The target is acyl carrier protein from Paenibacillaceae.

Target sequence: MPEQWSKEQIEEKVKQLVHEQLRVEPADIRDDADFVDDYGADSLDLTELVISLEDEFSVRVPESEMKRLNSVGAVVGFLAEQQSK

Starting minibinder: SREEMERLIAEGERLIAEYRRLAANPTDDSPRRKYQIAMRLADIYLYFAAVLDEYDEEDLEEIYDFLEDLYELRRPIFRAGREYREALRRAQQ

Structure prediction before any mutation:
Amino acid sequence: MPEQWSKEQIEEKVKQLVHEQLRVEPADIRDDADFVDDYGADSLDLTELVISLEDEFSVRVPESEMKRLNSVGAVVGFLAEQQSK
Amino acid sequence: SREEMERLIAEGERLIAEYRRLAANPTDDSPRRKYQIAMRLADIYLYFAAVLDEYDEEDLEEIYDFLEDLYELRRPIFRAGREYREALRRAQQ
């Protein structure tokens, strides 16, 4: 079983990566905001974000999952699922 | 369509090959061209990731073969692209 990451720790790290890589101020980071529509992320931003998530959490994000990873809430939910398996 | 799929895969493979040549023999223009390649490969990568459900099993096999090749190289390619973009932003103030 995975260990170490509470949902709060996952959320904190994901928000940090969104701030750093999408250049969104922490006060503007919302769980339901769309990375593309609300934060203006392009494809390079998104692929780099996925790489950073894989590195930080030691997971592989399958390509079939990428289309639903469009917000902080979705990303946190996905990572929490990986931890509980 | 299958014709679009084959066109995009062929383009992606050409871009990967060009990236490898630029990495092996850098020139003054290599960072800009590598960035352009990274942007286009990221577009193709995410397009296929989003449309996997639209292709039949035989076409999916071909798509996943391409995605697997790109997966092994995505880290150096996309990371370098982001670094170049950050440097460009700093140059613009």

All structures and outcomes here are computed rather than measured, so real binding may differ.

The first mutant, R89L in the binder's helix 3, ranks about the same as the starting design. R89 lies against the target's R23, putting like charges close together, whereas leucine has no lasting contact with the target. Removing that repulsion sounds attractive, but the binder's R85 now comes near R23, so the problem may simply have moved. The starting design remains the baseline.

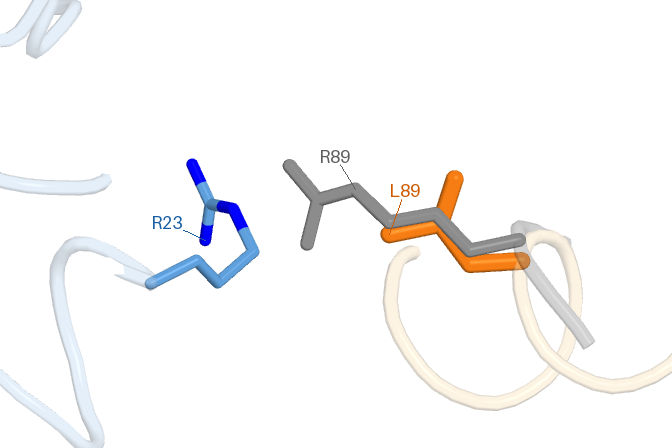
R89L beside target R23, with the old side chain in gray, the new one in orange and the target residue in blue. In every panel, a dashed line is a polar contact in that particular model; the text counts only contacts that most of the models share.

A50S, in helix 2, is predicted to be harmless but no help. Alanine only grazes the target's K67, and with serine a backbone hydrogen bond to that lysine appears. A new hydrogen bond often just replaces one made with water, which could be why nothing is gained. The swap is not kept.

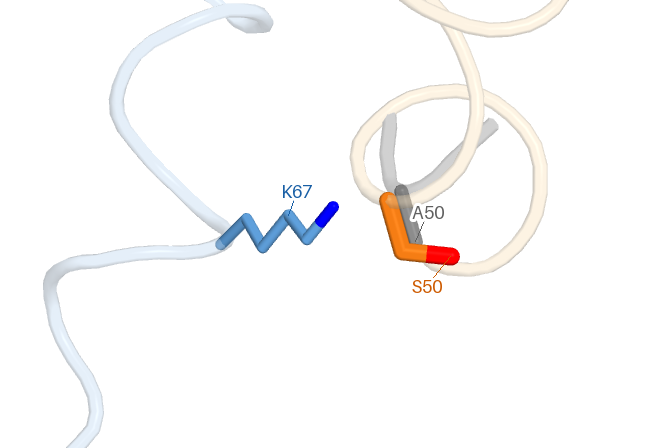
The A50S swap next to target K67.

With Y45H, also in helix 2, computed binding stays about level, and the baseline is unchanged. The tyrosine rests against target T47, E63 and M66 and hydrogen bonds to E63. The smaller histidine keeps only M66, and the binder's L46 also loses touch with T47. Apparently the tyrosine's extra contacts matter less than they appear to.

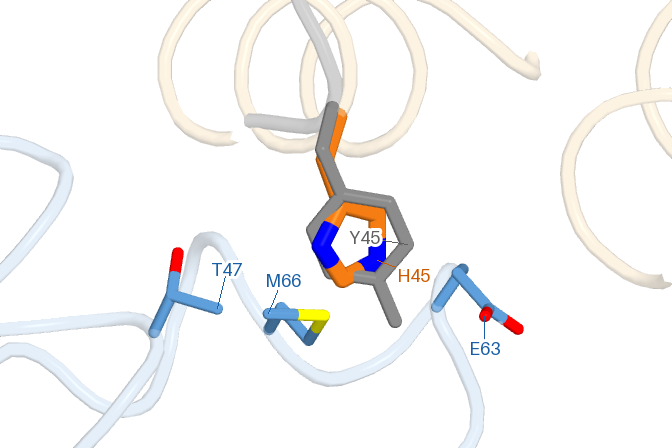
Y45H with target residues T47, E63 and M66.

A42M in helix 2 is predicted to bind far more weakly and is dropped. Alanine sits against target S43, and methionine reaches T47 as well. Nearby, binder M39 picks up target D42 and L44, but binder Y45 loses T47, M66 and its hydrogen bond to E63, while binder R85 nears the like charge of target R23. A likely reading is that there is little room here, and a larger side chain shifts how the helix sits.

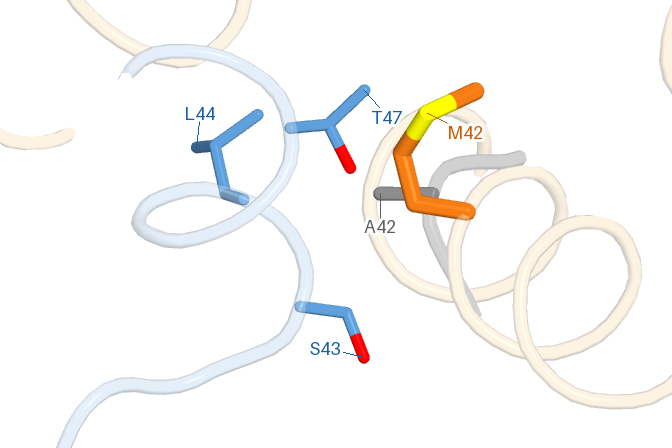
A42M with target residues S43, L44 and T47.

One turn earlier on that helix, A38M ranks worse, so alanine stays. Both the old and new side chains merely brush target L44. Elsewhere, binder M39 gains contact with L44, and binder R75 forms a salt bridge with target E54. These contacts don't explain the decline.

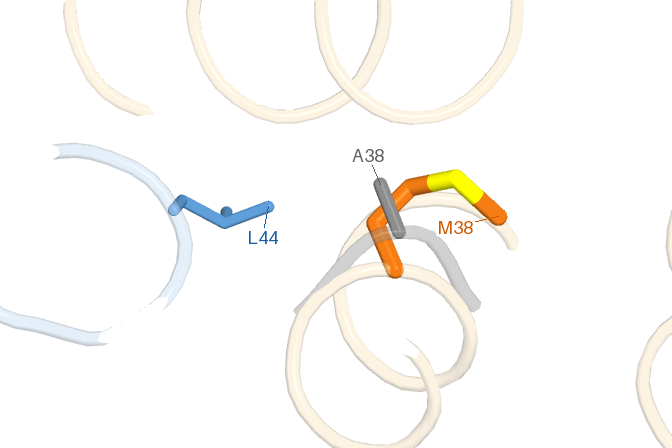
The A38M swap near target L44.

Computed binding goes down with L52A, further along helix 2. Leucine leans on the target's E63 and S64, and alanine is too short to hold either steadily. Even polar residues offer carbon surface for a leucine to cover, and losing that cover is the probable cost. The baseline keeps L52.

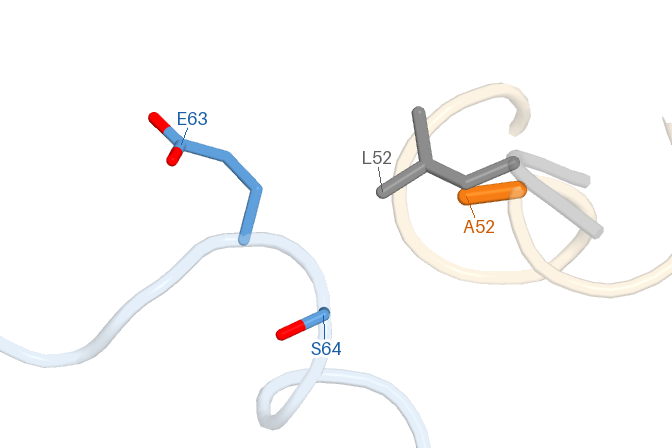
L52A with target residues E63 and S64.

R85F, in helix 3, is predicted to be harmful and is set aside. The arginine forms salt bridges with target D42 and D45 while lying against L44. Phenylalanine makes no stable contact at all. Binder M39 gains D42 and L44, and binder R89 no longer holds its charge close to target R23, but these changes don't compensate. This acidic spot seems to suit a long, positive side chain better than a neutral ring.

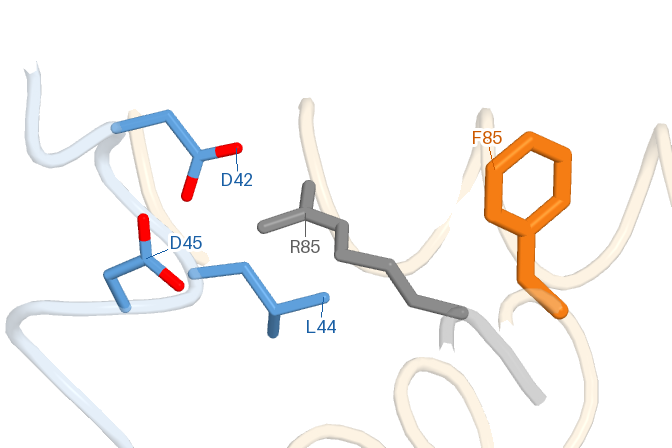
R85F with target residues D42, L44 and D45.

The A42T mutant, back in helix 2, ranks far worse than the baseline and is discarded. Like methionine, threonine adds target T47 to the existing S43 contact. Meanwhile binder Y45 loses its hydrogen bond to target E63, binder L46 parts from the target's own L46, and binder D53 loses its salt bridge to target K67. Since a flexible nonpolar residue and a branched polar one both fare badly, size is the likeliest shared problem.

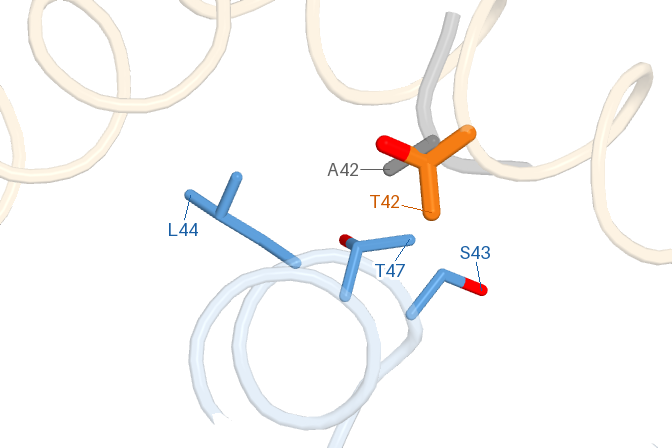
A42T with target residues S43, L44 and T47.

Y45W leaves predicted binding essentially unchanged and is not adopted. Tryptophan reproduces the tyrosine's contacts with target T47, E63 and M66, including the hydrogen bond to E63, and binder A42 now touches T47 too. Taken with the histidine result, this suggests that this helix 2 position accepts aromatic rings of quite different sizes.

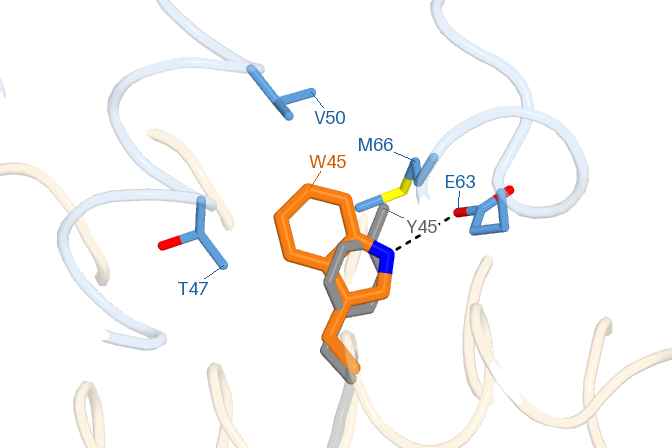
Y45W with target residues T47, V50, E63 and M66.

In helix 3, R74A is predicted to be harmless, with no gain to justify keeping it. Arginine contacts target I51 and forms a salt bridge with E54, and alanine does neither. However, the neighboring binder residue R75 takes up a salt bridge with E54, which may cover the loss. Over in helix 2, contact with target T47 passes from Y45 to A42.

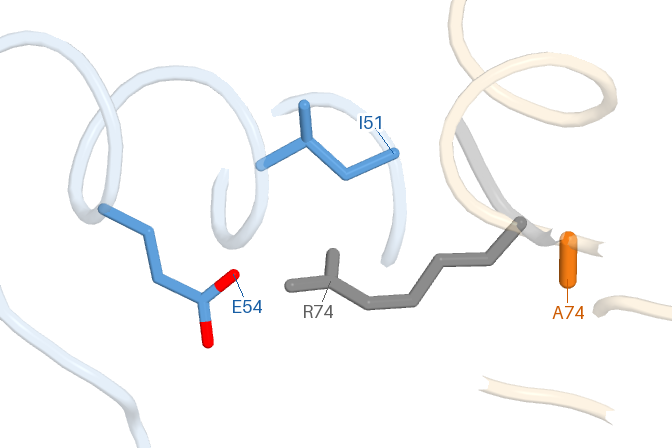
R74A with target residues I51 and E54.

L67K, earlier in helix 3, is predicted to bind worse, so leucine stays. Either side chain lies against target E63, but the lysine forms no salt bridge despite its opposite charge. Binder Y45 also loses its hydrogen bond to E63, and binder A49 loses contact with the same glutamate. The lysine may disturb the arrangement around E63 without offering anything in return.

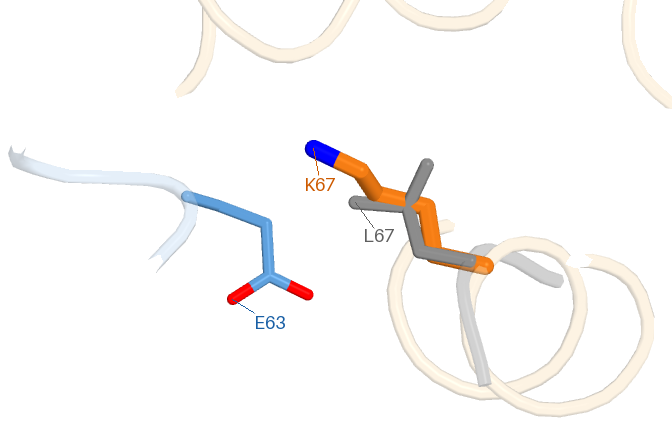
The binder's L67K swap beside target E63.

Computed binding drops sharply with R74D, which is rejected. The mutant cannot be placed reliably on the target, so there are no new contacts to compare with the arginine's hold on target I51 and E54. Because alanine is tolerated at this helix 3 position, losing arginine is unlikely to be the whole cause. More plausibly, aspartate is repelled by E54 and the acidic surface around it.

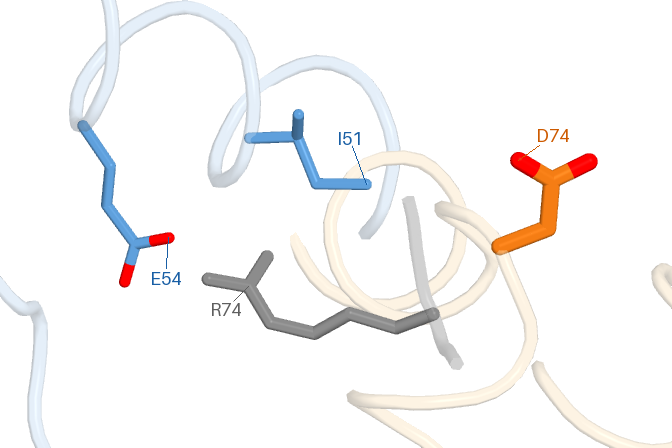
R74D laid onto the baseline's pose, with target residues I51 and E54.

Y71L, in helix 3, ranks about level with the baseline and is not carried forward. Leucine touches target R60 just as tyrosine does, while binder R74 ends up near the like charge of R60. That contact evidently needs neither the tyrosine's ring nor its hydroxyl.

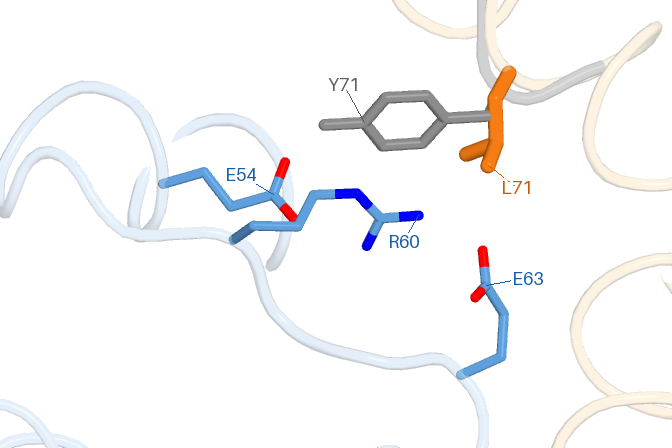
Y71L with target residues E54, R60 and E63.

At the same position, Y71W is predicted to bind more tightly and becomes the new baseline. Instead of touching target R60, tryptophan settles against T47, V50, I51 and E54 and hydrogen bonds to E54, although binder Y45 gives up T47. The broad indole ring can cover nonpolar surface while its NH donates to a carboxylate. That probably explains the gain, since neither tyrosine nor leucine engages this patch.

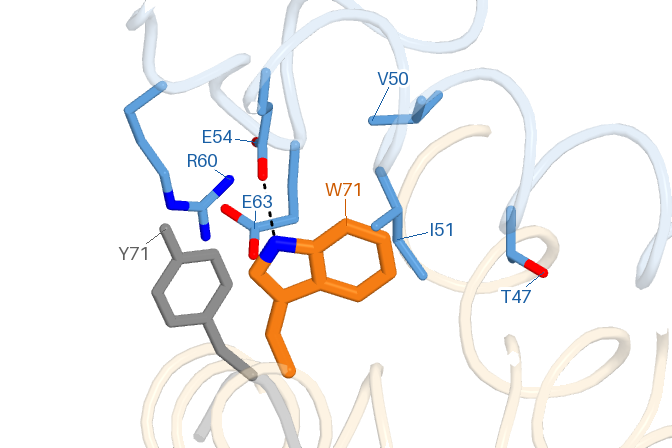
Y71W with target residues T47, V50, I51, E54, R60 and E63.

On the baseline carrying W71, the helix 3 swap F78G is predicted to be very harmful and is dropped. Phenylalanine covers target L44 and T47, while glycine only skims L44 and E48. Binder W71 also loses target T47 and V50, and binder Y45 loses its hydrogen bond to E63, though binder R75 gains I51. Removing the ring probably leaves a hole in the nonpolar center of the interface, and glycine may loosen the helix as well.

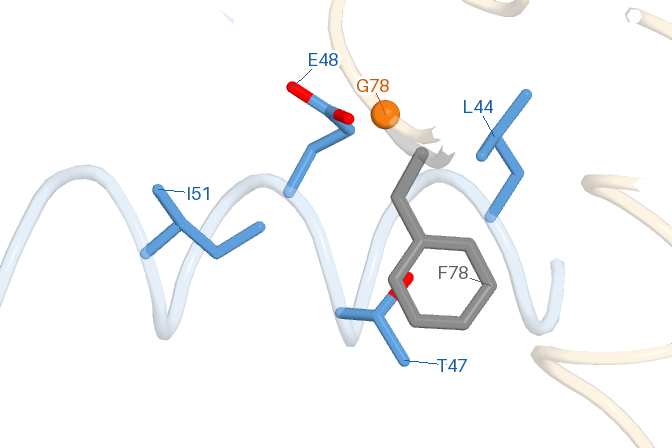
F78G with target residues L44, T47, E48 and I51.

A turn further along helix 3, R82K makes computed binding go up, and it joins Y71W in the baseline. Arginine simply rests against target E48. Lysine keeps that contact and adds a salt bridge to target D45 and a hydrogen bond to the backbone of target Q21, while binder A49 loses target M66. The charge is the same, so the benefit likely comes from geometry, with the compact amino group fitting where the wide guanidinium does not.

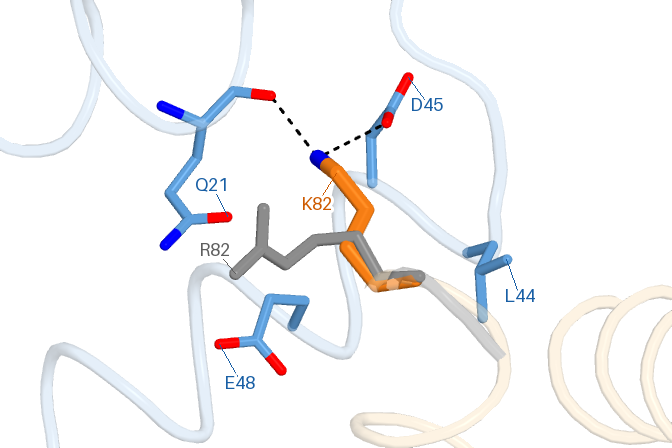
R82K with target residues Q21, L44, D45 and E48.

A50K in helix 2 ranks no better or worse than that baseline, and alanine is retained. In this background A50 sits against target K67, whereas the lysine makes only glancing contact, and binder A49 loses target E63. A flexible lysine may be able to turn away from the like charge at little cost.

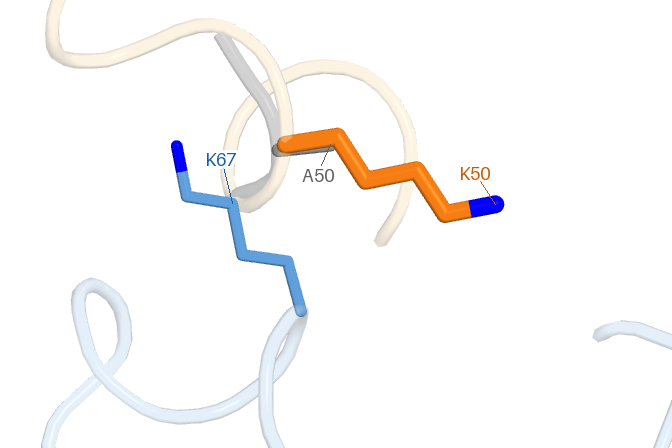
The A50K swap next to target K67.

The best design overall carries Y71W and R82K, and it is predicted to bind far better than the start, with a confidently modelled interface.

Final sequence: SREEMERLIAEGERLIAEYRRLAANPTDDSPRRKYQIAMRLADIYLYFAAVLDEYDEEDLEEIYDFLEDLWELRRPIFRAGKEYREALRRAQQ

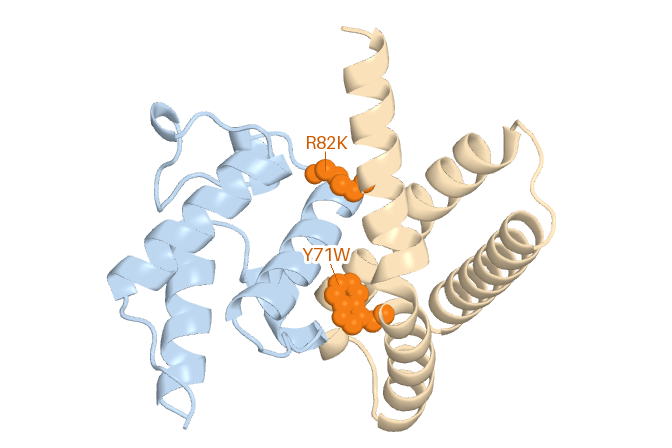
The final complex, with the target in pale blue, the binder in pale orange and the side chains changed by Y71W and R82K as orange spheres.

For this target, the predictions favor a nonpolar center bordered by well-placed positive charges. On binder helix 3, that means large aromatics: tryptophan at 71 over target T47, V50 and I51 with a hydrogen bond to E54, and phenylalanine at 78 over L44 and T47. Lysine at binder position 82 and arginine at 85 suit the target's acidic D42 and D45 region. Binder R75 and R79 add modelled salt bridges around target E48 and D55, though no swap tests them.

On helix 2, the predictions favor alanine at 42, close against target S43, alanine over methionine at 38, and leucine at 52 beside target E63 and S64. Leucine is also preferred to lysine at binder position 67 in helix 3. Binder positions 45, 50 and 89 tolerate the swaps tried, and 74 accepts alanine. The main things to avoid are extra bulk at 42, a negative charge at 74 and stripping away the side chain at 78, followed by shortening L52 or trading the salt bridges of R85 for a neutral ring.